Scientist: The target is a glutathione binding-like protein from Chamaesiphon sp. VAR_48_metabat_403: KLGDDGTLQDGYDLDRWMAFLTGDVHPAFCPFFMTARYSTDSSELTKQSIKEASYKLIDRVYQHLDRHLEGKDYVVGNRRTIADAYAFAMIRWGNSLPTGLVNYPNLDRFYHHWREDEGVKRAMEQQQIH

The starting nanobody, numbered sequentially along the chain: QVQLVESGGGLVQAGGSLRLSCAASGSLSSFAFMGWYRQAPGKERELVAAILIGIGGTYYADSVKGRFTISRDNAKNTVYLQMNSLKPEDTAVYYCAAFLHSSKRFYWGQGTQVTVSS

Predicted starting complex, target first:
């Protein structure tokens, strides 16, 4: 089974980073976005407490990704893979945090780099709104 | 074990259209990702389009933006790539790829040839 450029190492790295994004980053955001799923109590105090816990979960996975992206334009190797599309989407979620991406300079840089290809993404968002 | 079967390739004149299909052996909800890569002779495999099933949304390479559309039919466990306004540069073997949640691995189809004549 081949990775994005046909090398065994890049294929293994792609599997590993996709597993991290789908299995660690995505679940860290779930309490942040879907707060009611994590409590039988609908009070604002409980909702805020769950959301604050989610910031710690997000920070852990974001710090890991931020360290990885230091000096890099791609999640895996030196070319675009599906891991970049996933990372971009999940880093974009960080703009909904109280401080945005301020504490994650490499995530912020990565986001702005890929945002310049935003034409495709904006077309998709406009189609979804319609 | 996951099987991905591509179909719909062929020879088409520039400006023409083709629709590729990728039938999966199991439910699409089992995948975080399904999409299409392509590889032209002497070139490296490149990501063309994807459905980000686990988080929603789609992705397109700049080279196919506005011309290709990826979609899915959950009842048929099938992902489609509608390719319009085809150019000779789109000539390649197109591979379906998917990332399965449970195994945390990519699976690849055998590929289907698309040839665009000038």
């Amino acid at each position: 089974k081949l990775g994005d450029d046909g090398t065994l190492q890049d294929g293994y790295d792609l599997d590993r980073w996709m597993a991290f994004l789908t299995g660690d980053v995505h679940p860290a955001f779930c309490p942040f976005f879907m707060t009611a799923r994590y409590s039988t109590d609908s009070s604002e105090l409980t909702k805020q407490s769950i959301k604050e816990a989610s910031y710690k979960l997000i920070d852990r996975v974001y710090q890991h990704l931020d360290r990885h992206l230091e000096g890099k334009d791609y999640v895996v190797g030196n070319r675009r893979t599906i891991a970049d599309a996933y990372a971009f989407a999940m880093i974009r979620w960080g703009n909904s945090l109280p401080t945005g991406l301020v504490n994650y300079p490499n995530l912020d840089r990565f986001y702005h780099h890929w945002r310049e290809d935003e034409g495709v993404k904006r077309a998709m968002e406009q189609q979804q709104i319609h | 074990q996951v099987q991905l079967v591509e179909s719909g390739g062929g020879l088409v004149q520039a400006g023409g259209s083709l629709r590729l299909s990728c039938a999966a052996s199991g439910s699409l909800s089992s995948f975080a990702f399904m999409g299409w890569y392509r590889q032209a002779p002497g070139k490296e495999r490149e990501l063309v389009a994807a459905i980000l099933i686990g988080i929603g949304g789609t992705y397109y390479a700049d080279s196919v933006k506005g011309r290709f559309t990826i979609s899915r039919d959950n009842a048929k466990n099938t992902v489609y790539l509608q390719m319009n306004s085809l150019k000779p540069e789109d000539t390649a073997v197109y591979y379906c790829a998917a990332f399965l949640h449970s195994s945390k691995r990519f699976y690849w189809g055998q590929g289907t040839q698309v040839t665009v004549s000038s």

Colleague: Every structure and binding effect here is a model's prediction, with no experiment behind it.

Scientist: Binder Ala32, in CDR1, contacts target Thr22 and hydrogen-bonds through its backbone to target Tyr86; CDR2's Thr58 has no steady partner. Does Ala32Leu/Thr58Trp make the binder less effective?

Colleague: Yes, it's predicted to be less effective, with no reliable pose. Either larger side chain could be responsible.

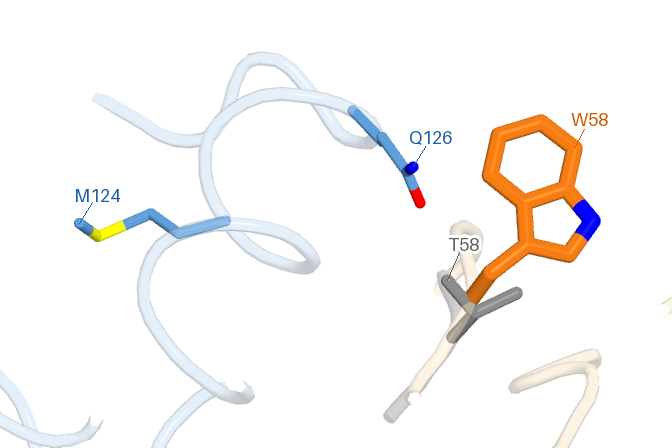
Thr58Trp near target Met124 and Gln126, with the old side chain gray, the new orange and target residues blue. In every panel, a dashed line is a polar contact in that particular model; the text goes by what most predictions agree on, which may be fewer bonds.

Scientist: In CDR3, Phe106 lies against target Leu14, Met18 and Ile82, its backbone bonded to Asp15. Does Phe106Gln bind more tightly or more loosely?

Colleague: Neither; predicted binding is about the same. Glutamine keeps the backbone bond but loses the hydrophobic contacts, while binder His101 meets target Thr22. The ring seems dispensable. The starting design remains the incumbent.

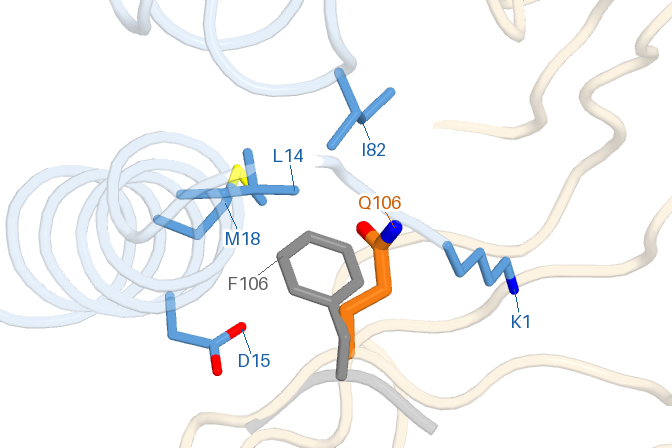
Phe106Gln with target Leu14, Asp15, Met18 and Ile82.

Scientist: At that same position, would I regret ordering Phe106Lys?

Colleague: Probably; predicted binding is far worse, and no convincing complex forms. Since neutral glutamine is tolerated, burying a charge beside hydrophobic residues may be the problem.

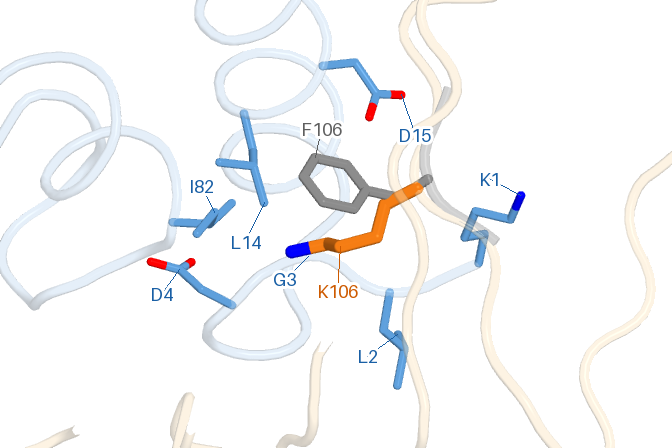
Phe106Lys, overlaid on the earlier pose, with target Leu14, Asp15 and Ile82.

Scientist: CDR1's Phe33 touches target Ile82. True or false: Phe33Ile boosts affinity.

Colleague: True, predicted affinity rises, making this the incumbent. Ile33 reaches both Ile82 and Tyr86 on the target. Binder Ala32, Tyr37 and Leu47 gain contacts with target Tyr86, Ile82 and Thr81, respectively, although two backbone bonds to Tyr86 disappear. A compact, branched side chain probably lets the surrounding surfaces settle together.

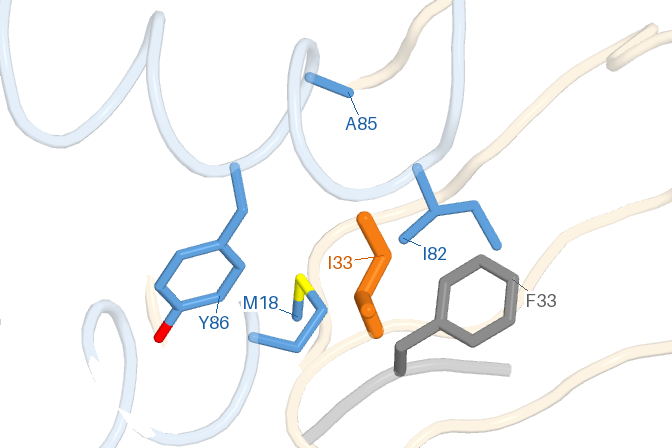
Phe33Ile with target Met18, Ile82, Ala85 and Tyr86.

Scientist: Ile33 now spans those two residues, while CDR3's His101 only grazes target Thr22. Should I expect Ile33Met/His101Tyr to leave binding intact or change it?

Colleague: Leave it about intact, by prediction, so the incumbent stays. Tyr101 rests on target Thr22, but Met33 loses target Tyr86, and binder Tyr37 leaves target Ile82. Gains and losses may cancel.

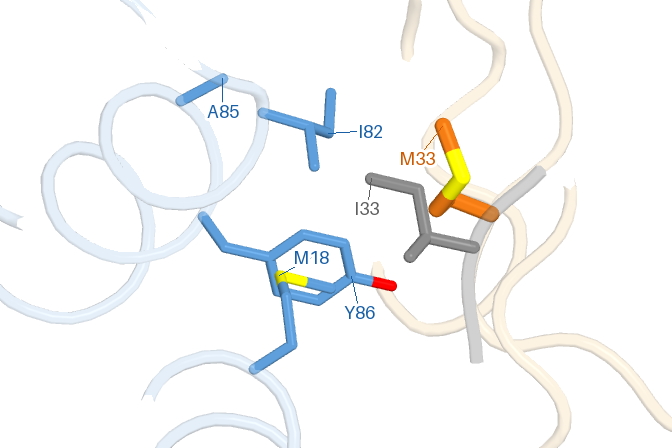
Ile33Met with target Met18, Ile82, Ala85 and Tyr86.

Scientist: CDR2's Gly57 has no steady contact, and Phe106 still covers target Leu14, Met18 and Ile82. Is Gly57Thr/Phe106Val an upgrade or a downgrade?

Colleague: A predicted upgrade, and both substitutions carry forward. Thr57 hydrogen-bonds to target Arg92. Val106 gives up target Met18 but keeps Leu14, Ile82 and the backbone bond to Asp15. The added polar contact or the smaller hydrophobe could help; this variant can't separate them.

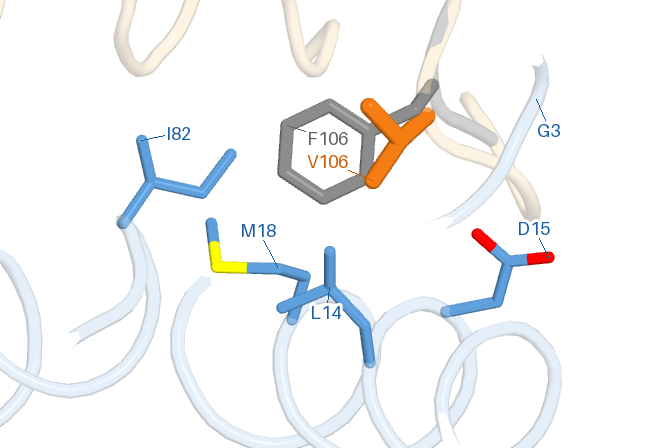
Phe106Val with target Leu14, Asp15, Met18 and Ile82.

Scientist: With Ile33 against target Ile82 and Tyr86, does the reversion Ile33Phe weaken the binder?

Colleague: Yes, predicted binding is far weaker. Phe33 retains only target Ile82, the pose shifts, and binder Ala32 and Leu47 lose target Tyr86 and Arg80, respectively. The ring seems too bulky for the closer fit.

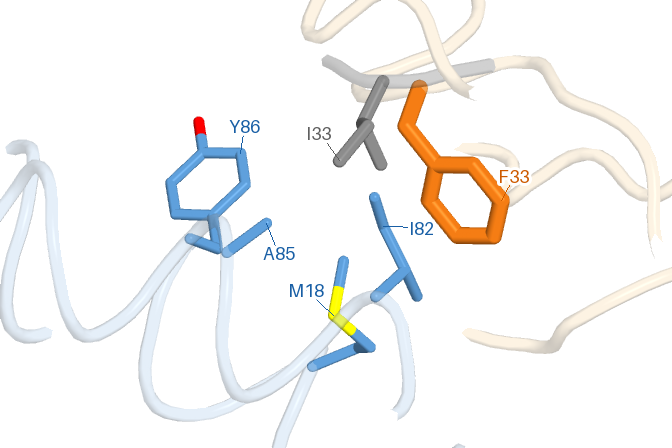
Ile33Phe with target Met18, Ile82, Ala85 and Tyr86.

Scientist: CDR2's Tyr59 hydrogen-bonds to target Arg80 and also contacts Trp114 and Asp117. Replacing it along with Ile33, is Ile33Trp/Tyr59Phe tighter or looser?

Colleague: Much looser in the prediction, without a dependable pose. Tryptophan may crowd position 33, and phenylalanine lacks the hydroxyl for hydrogen bonding. Either could matter.

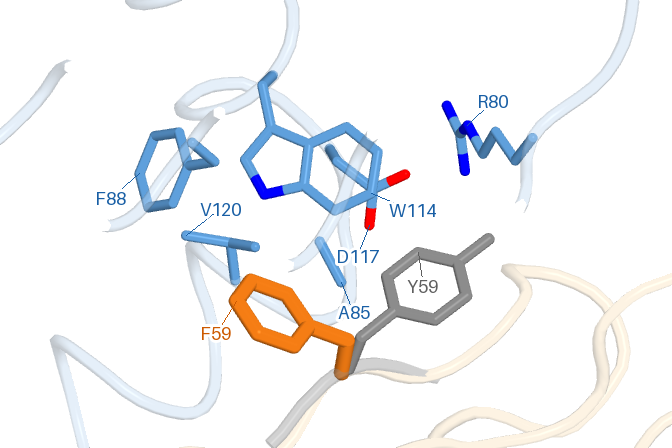
Tyr59Phe, overlaid on the earlier pose, with target Arg80, Trp114 and Asp117.

Scientist: In CDR3, His101 skims target Thr22 and Tyr86, and Arg105 skims target Asp15. Is His101Leu/Arg105Lys an order I'd regret?

Colleague: No, predicted binding improves, and this becomes the incumbent. Leu101 settles on target Thr22, Lys105 on Asp15, and binder Lys104 regains target Ala19. CDR3 may sit more snugly along that helix, though neither substitution can claim the credit alone.

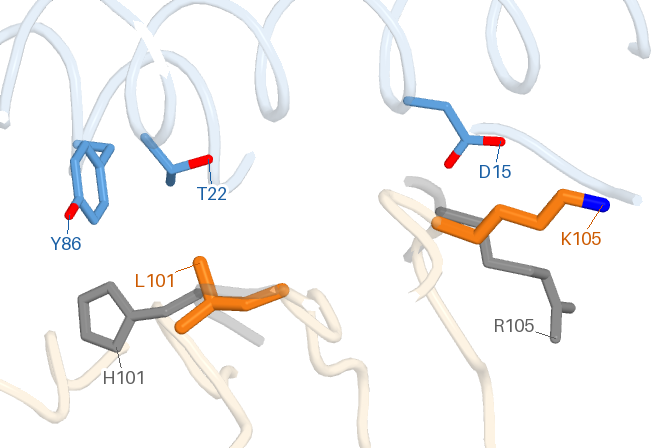
His101Leu/Arg105Lys with target Asp15, Thr22 and Tyr86.

Scientist: Binder Gly35 just brushes target Ile82, and Lys105 contacts target Asp15. True or false: Gly35Asp/Lys105Arg raises affinity.

Colleague: False; predicted affinity falls sharply, and the pose is uncertain. Earlier designs accommodate Arg105, so I suspect Asp35, which would put a charge beside hydrophobic target Ile82.

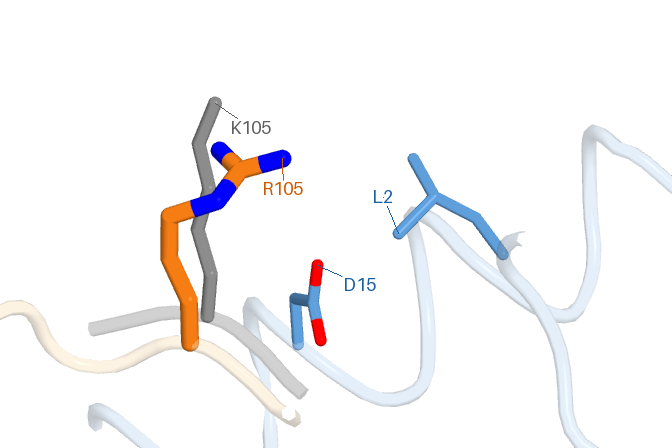
Lys105Arg with target Leu2 and Asp15.

Scientist: Take Gly35 again, plus Tyr59, which sits against target Arg80, Ala85 and Trp114. Does Gly35His/Tyr59His preserve binding or change it?

Colleague: It's predicted to change it greatly for the worse, with no trustworthy pose. His35 may lack room, and the shorter His59 may miss tyrosine's partners.

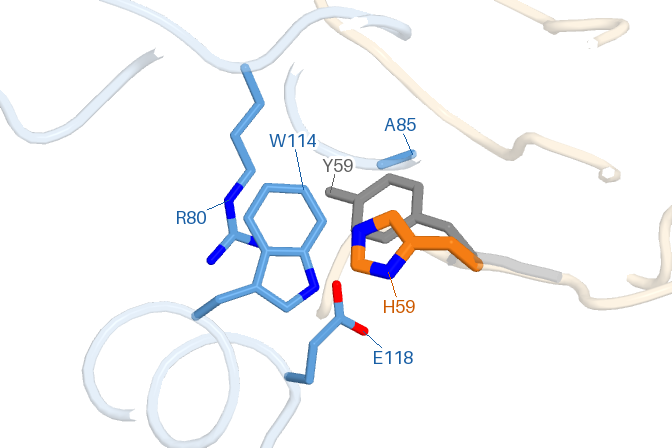
Tyr59His, overlaid on the earlier pose, with target Arg80, Ala85 and Trp114.

Scientist: CDR2's Leu52 rests on target Tyr86, and Gly35 is near target Ile82. Is Gly35Tyr/Leu52Pro a step up or down?

Colleague: A large predicted step down; the complex has no settled arrangement. Proline could distort CDR2, and tyrosine could obstruct target Ile82. All three Gly35 replacements fare badly, but each has a companion substitution.

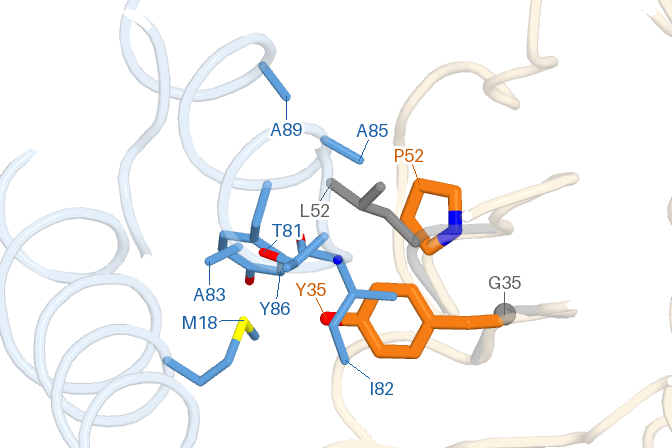
Gly35Tyr/Leu52Pro, overlaid on the earlier pose, with target Ile82, Ala85 and Tyr86.

Scientist: Val106 touches target Leu14 and Ile82, with its backbone bond to Asp15. Does Val106Trp make binding less effective?

Colleague: Yes, far less, according to the model. Trp106 contacts target Met18 and Ile82 but loses Leu14 and the Asp15 bond. Binder Tyr37 also loses its bond to target Ile82's backbone, suggesting that the large ring pries the interface apart.

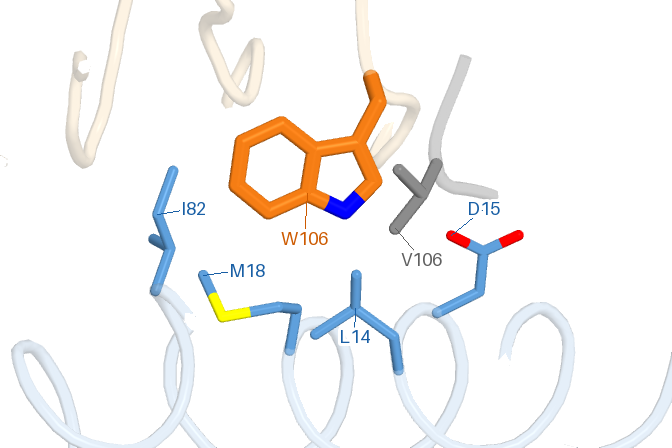
Val106Trp with target Leu14, Asp15, Met18 and Ile82.

Scientist: Ile33 and Val106 both touch target Ile82. Does Ile33Met/Val106Phe tighten or loosen binding?

Colleague: It's predicted to loosen it greatly. Phe106 recovers target Met18, but Met33 and binder Ala32 lose target Tyr86, while binder Leu101 and Lys105 leave target Thr22 and Asp15. Both residues are tolerated in earlier settings, so their fit probably depends on their neighbors.

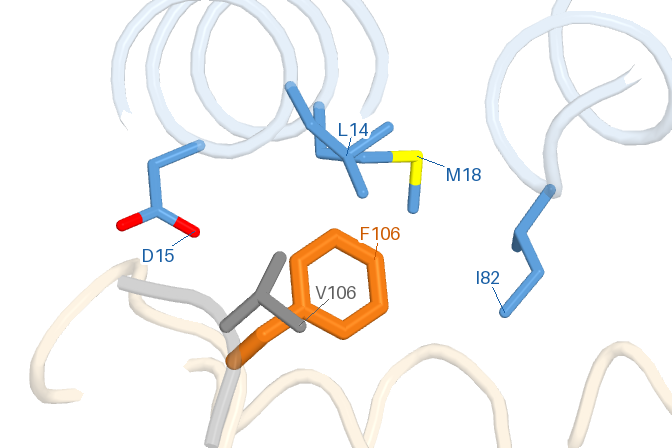
Val106Phe with target Leu14, Asp15, Met18 and Ile82.

Scientist: CDR3's Phe99 covers target Met18, Ala19 and Thr22, and Leu52 meets target Tyr86. Would I regret Leu52Phe/Phe99Leu?

Colleague: Probably; predicted binding is much worse, with no credible pose. Phe52 may be too large, or Leu99 may cover too little of the helix.

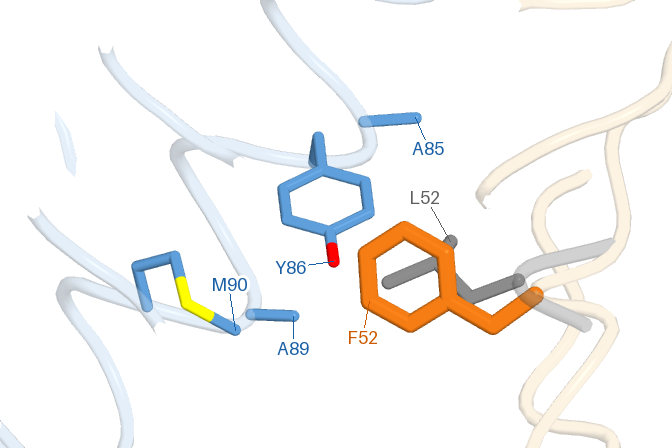
Leu52Phe, overlaid on the earlier pose, with target Ala85, Tyr86, Ala89 and Met90.

Scientist: Starting from those same contacts of Ile33 and Phe99, true or false: Ile33Phe/Phe99Tyr increases affinity.

Colleague: False; computed affinity drops steeply, and the pose is unresolved. Ile33Phe is already damaging alone, so this says little about Tyr99's added hydroxyl.

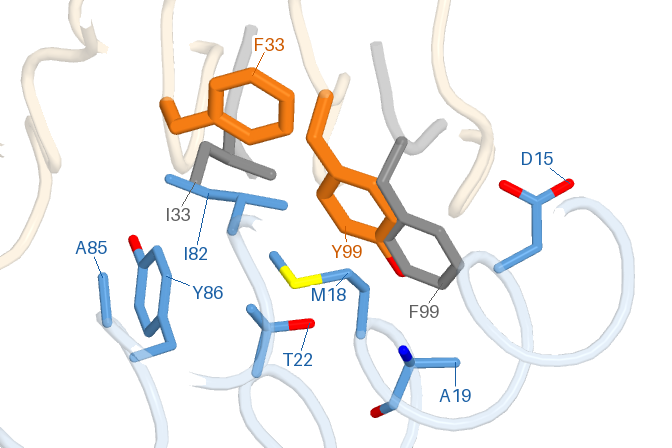
Ile33Phe/Phe99Tyr with target Met18, Ala19, Thr22, Ile82 and Tyr86.

Scientist: Leu101 lies on target Thr22. Should Leu101Gln leave binding intact or alter it?

Colleague: Leave it essentially intact, the model says. Gln101 keeps that contact, so the position apparently needn't be hydrophobic. The incumbent keeps leucine.

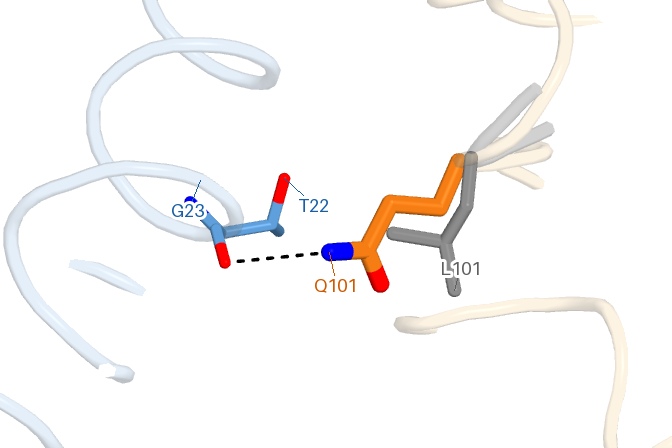
Leu101Gln with target Thr22 and Gly23.

Scientist: CDR2's Ile55 nestles against target His26 and Trp93, and Ile33 against target Ile82 and Tyr86. Is Ile33Phe/Ile55Gln an upgrade or a downgrade?

Colleague: A large predicted downgrade, without a reliable pose. Glutamine may suit those rings less well, but Phe33 alone could explain the decline.

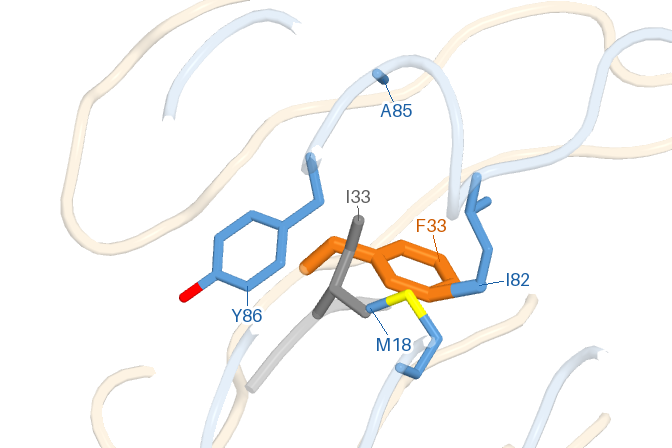
Ile33Phe with target Met18, Ile82, Ala85 and Tyr86.

Scientist: Which design comes out best overall?

Colleague: Phe33Ile/Gly57Thr/His101Leu/Arg105Lys/Phe106Val, predicted to bind far better than the start, with a confidently modelled interface: QVQLVESGGGLVQAGGSLRLSCAASGSLSSFAIMGWYRQAPGKERELVAAILIGIGTTYYADSVKGRFTISRDNAKNTVYLQMNSLKPEDTAVYYCAAFLLSSKKVYWGQGTQVTVSS

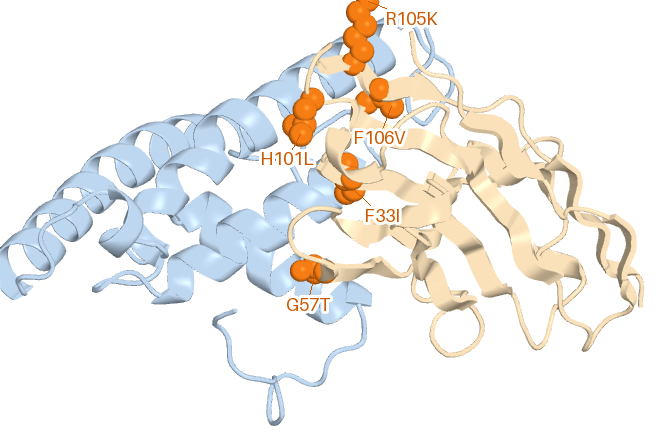
The final complex, with the target pale blue, the binder pale orange and substituted side chains as orange spheres.

Scientist: So what does this target want from a binder?

Colleague: The predictions favor compact hydrophobic side chains around target Ile82: isoleucine at binder position 33, which also reaches target Tyr86, and valine at 106, whose backbone bonds to target Asp15. Binder Tyr37 and Leu47 complete that cluster. Along the target's Asp15-to-Thr22 helix, the best design uses Phe99, Lys104 and Lys105, while position 101 accepts leucine or glutamine.

It also keeps binder Ala32 and Leu52 on target Tyr86, Ile55 on target His26 and Trp93, Tyr59 bonded to target Arg80, and Glu44 in a salt bridge with target Arg79, though none is tested alone. Thr57 stays, but its bond to target Arg92 isn't among the final contacts.

The predictions argue against an aromatic ring at binder position 33, against lysine or tryptophan at 106 and, less certainly, against replacing Gly35. Around target Ile82, they favor close fit over added bulk.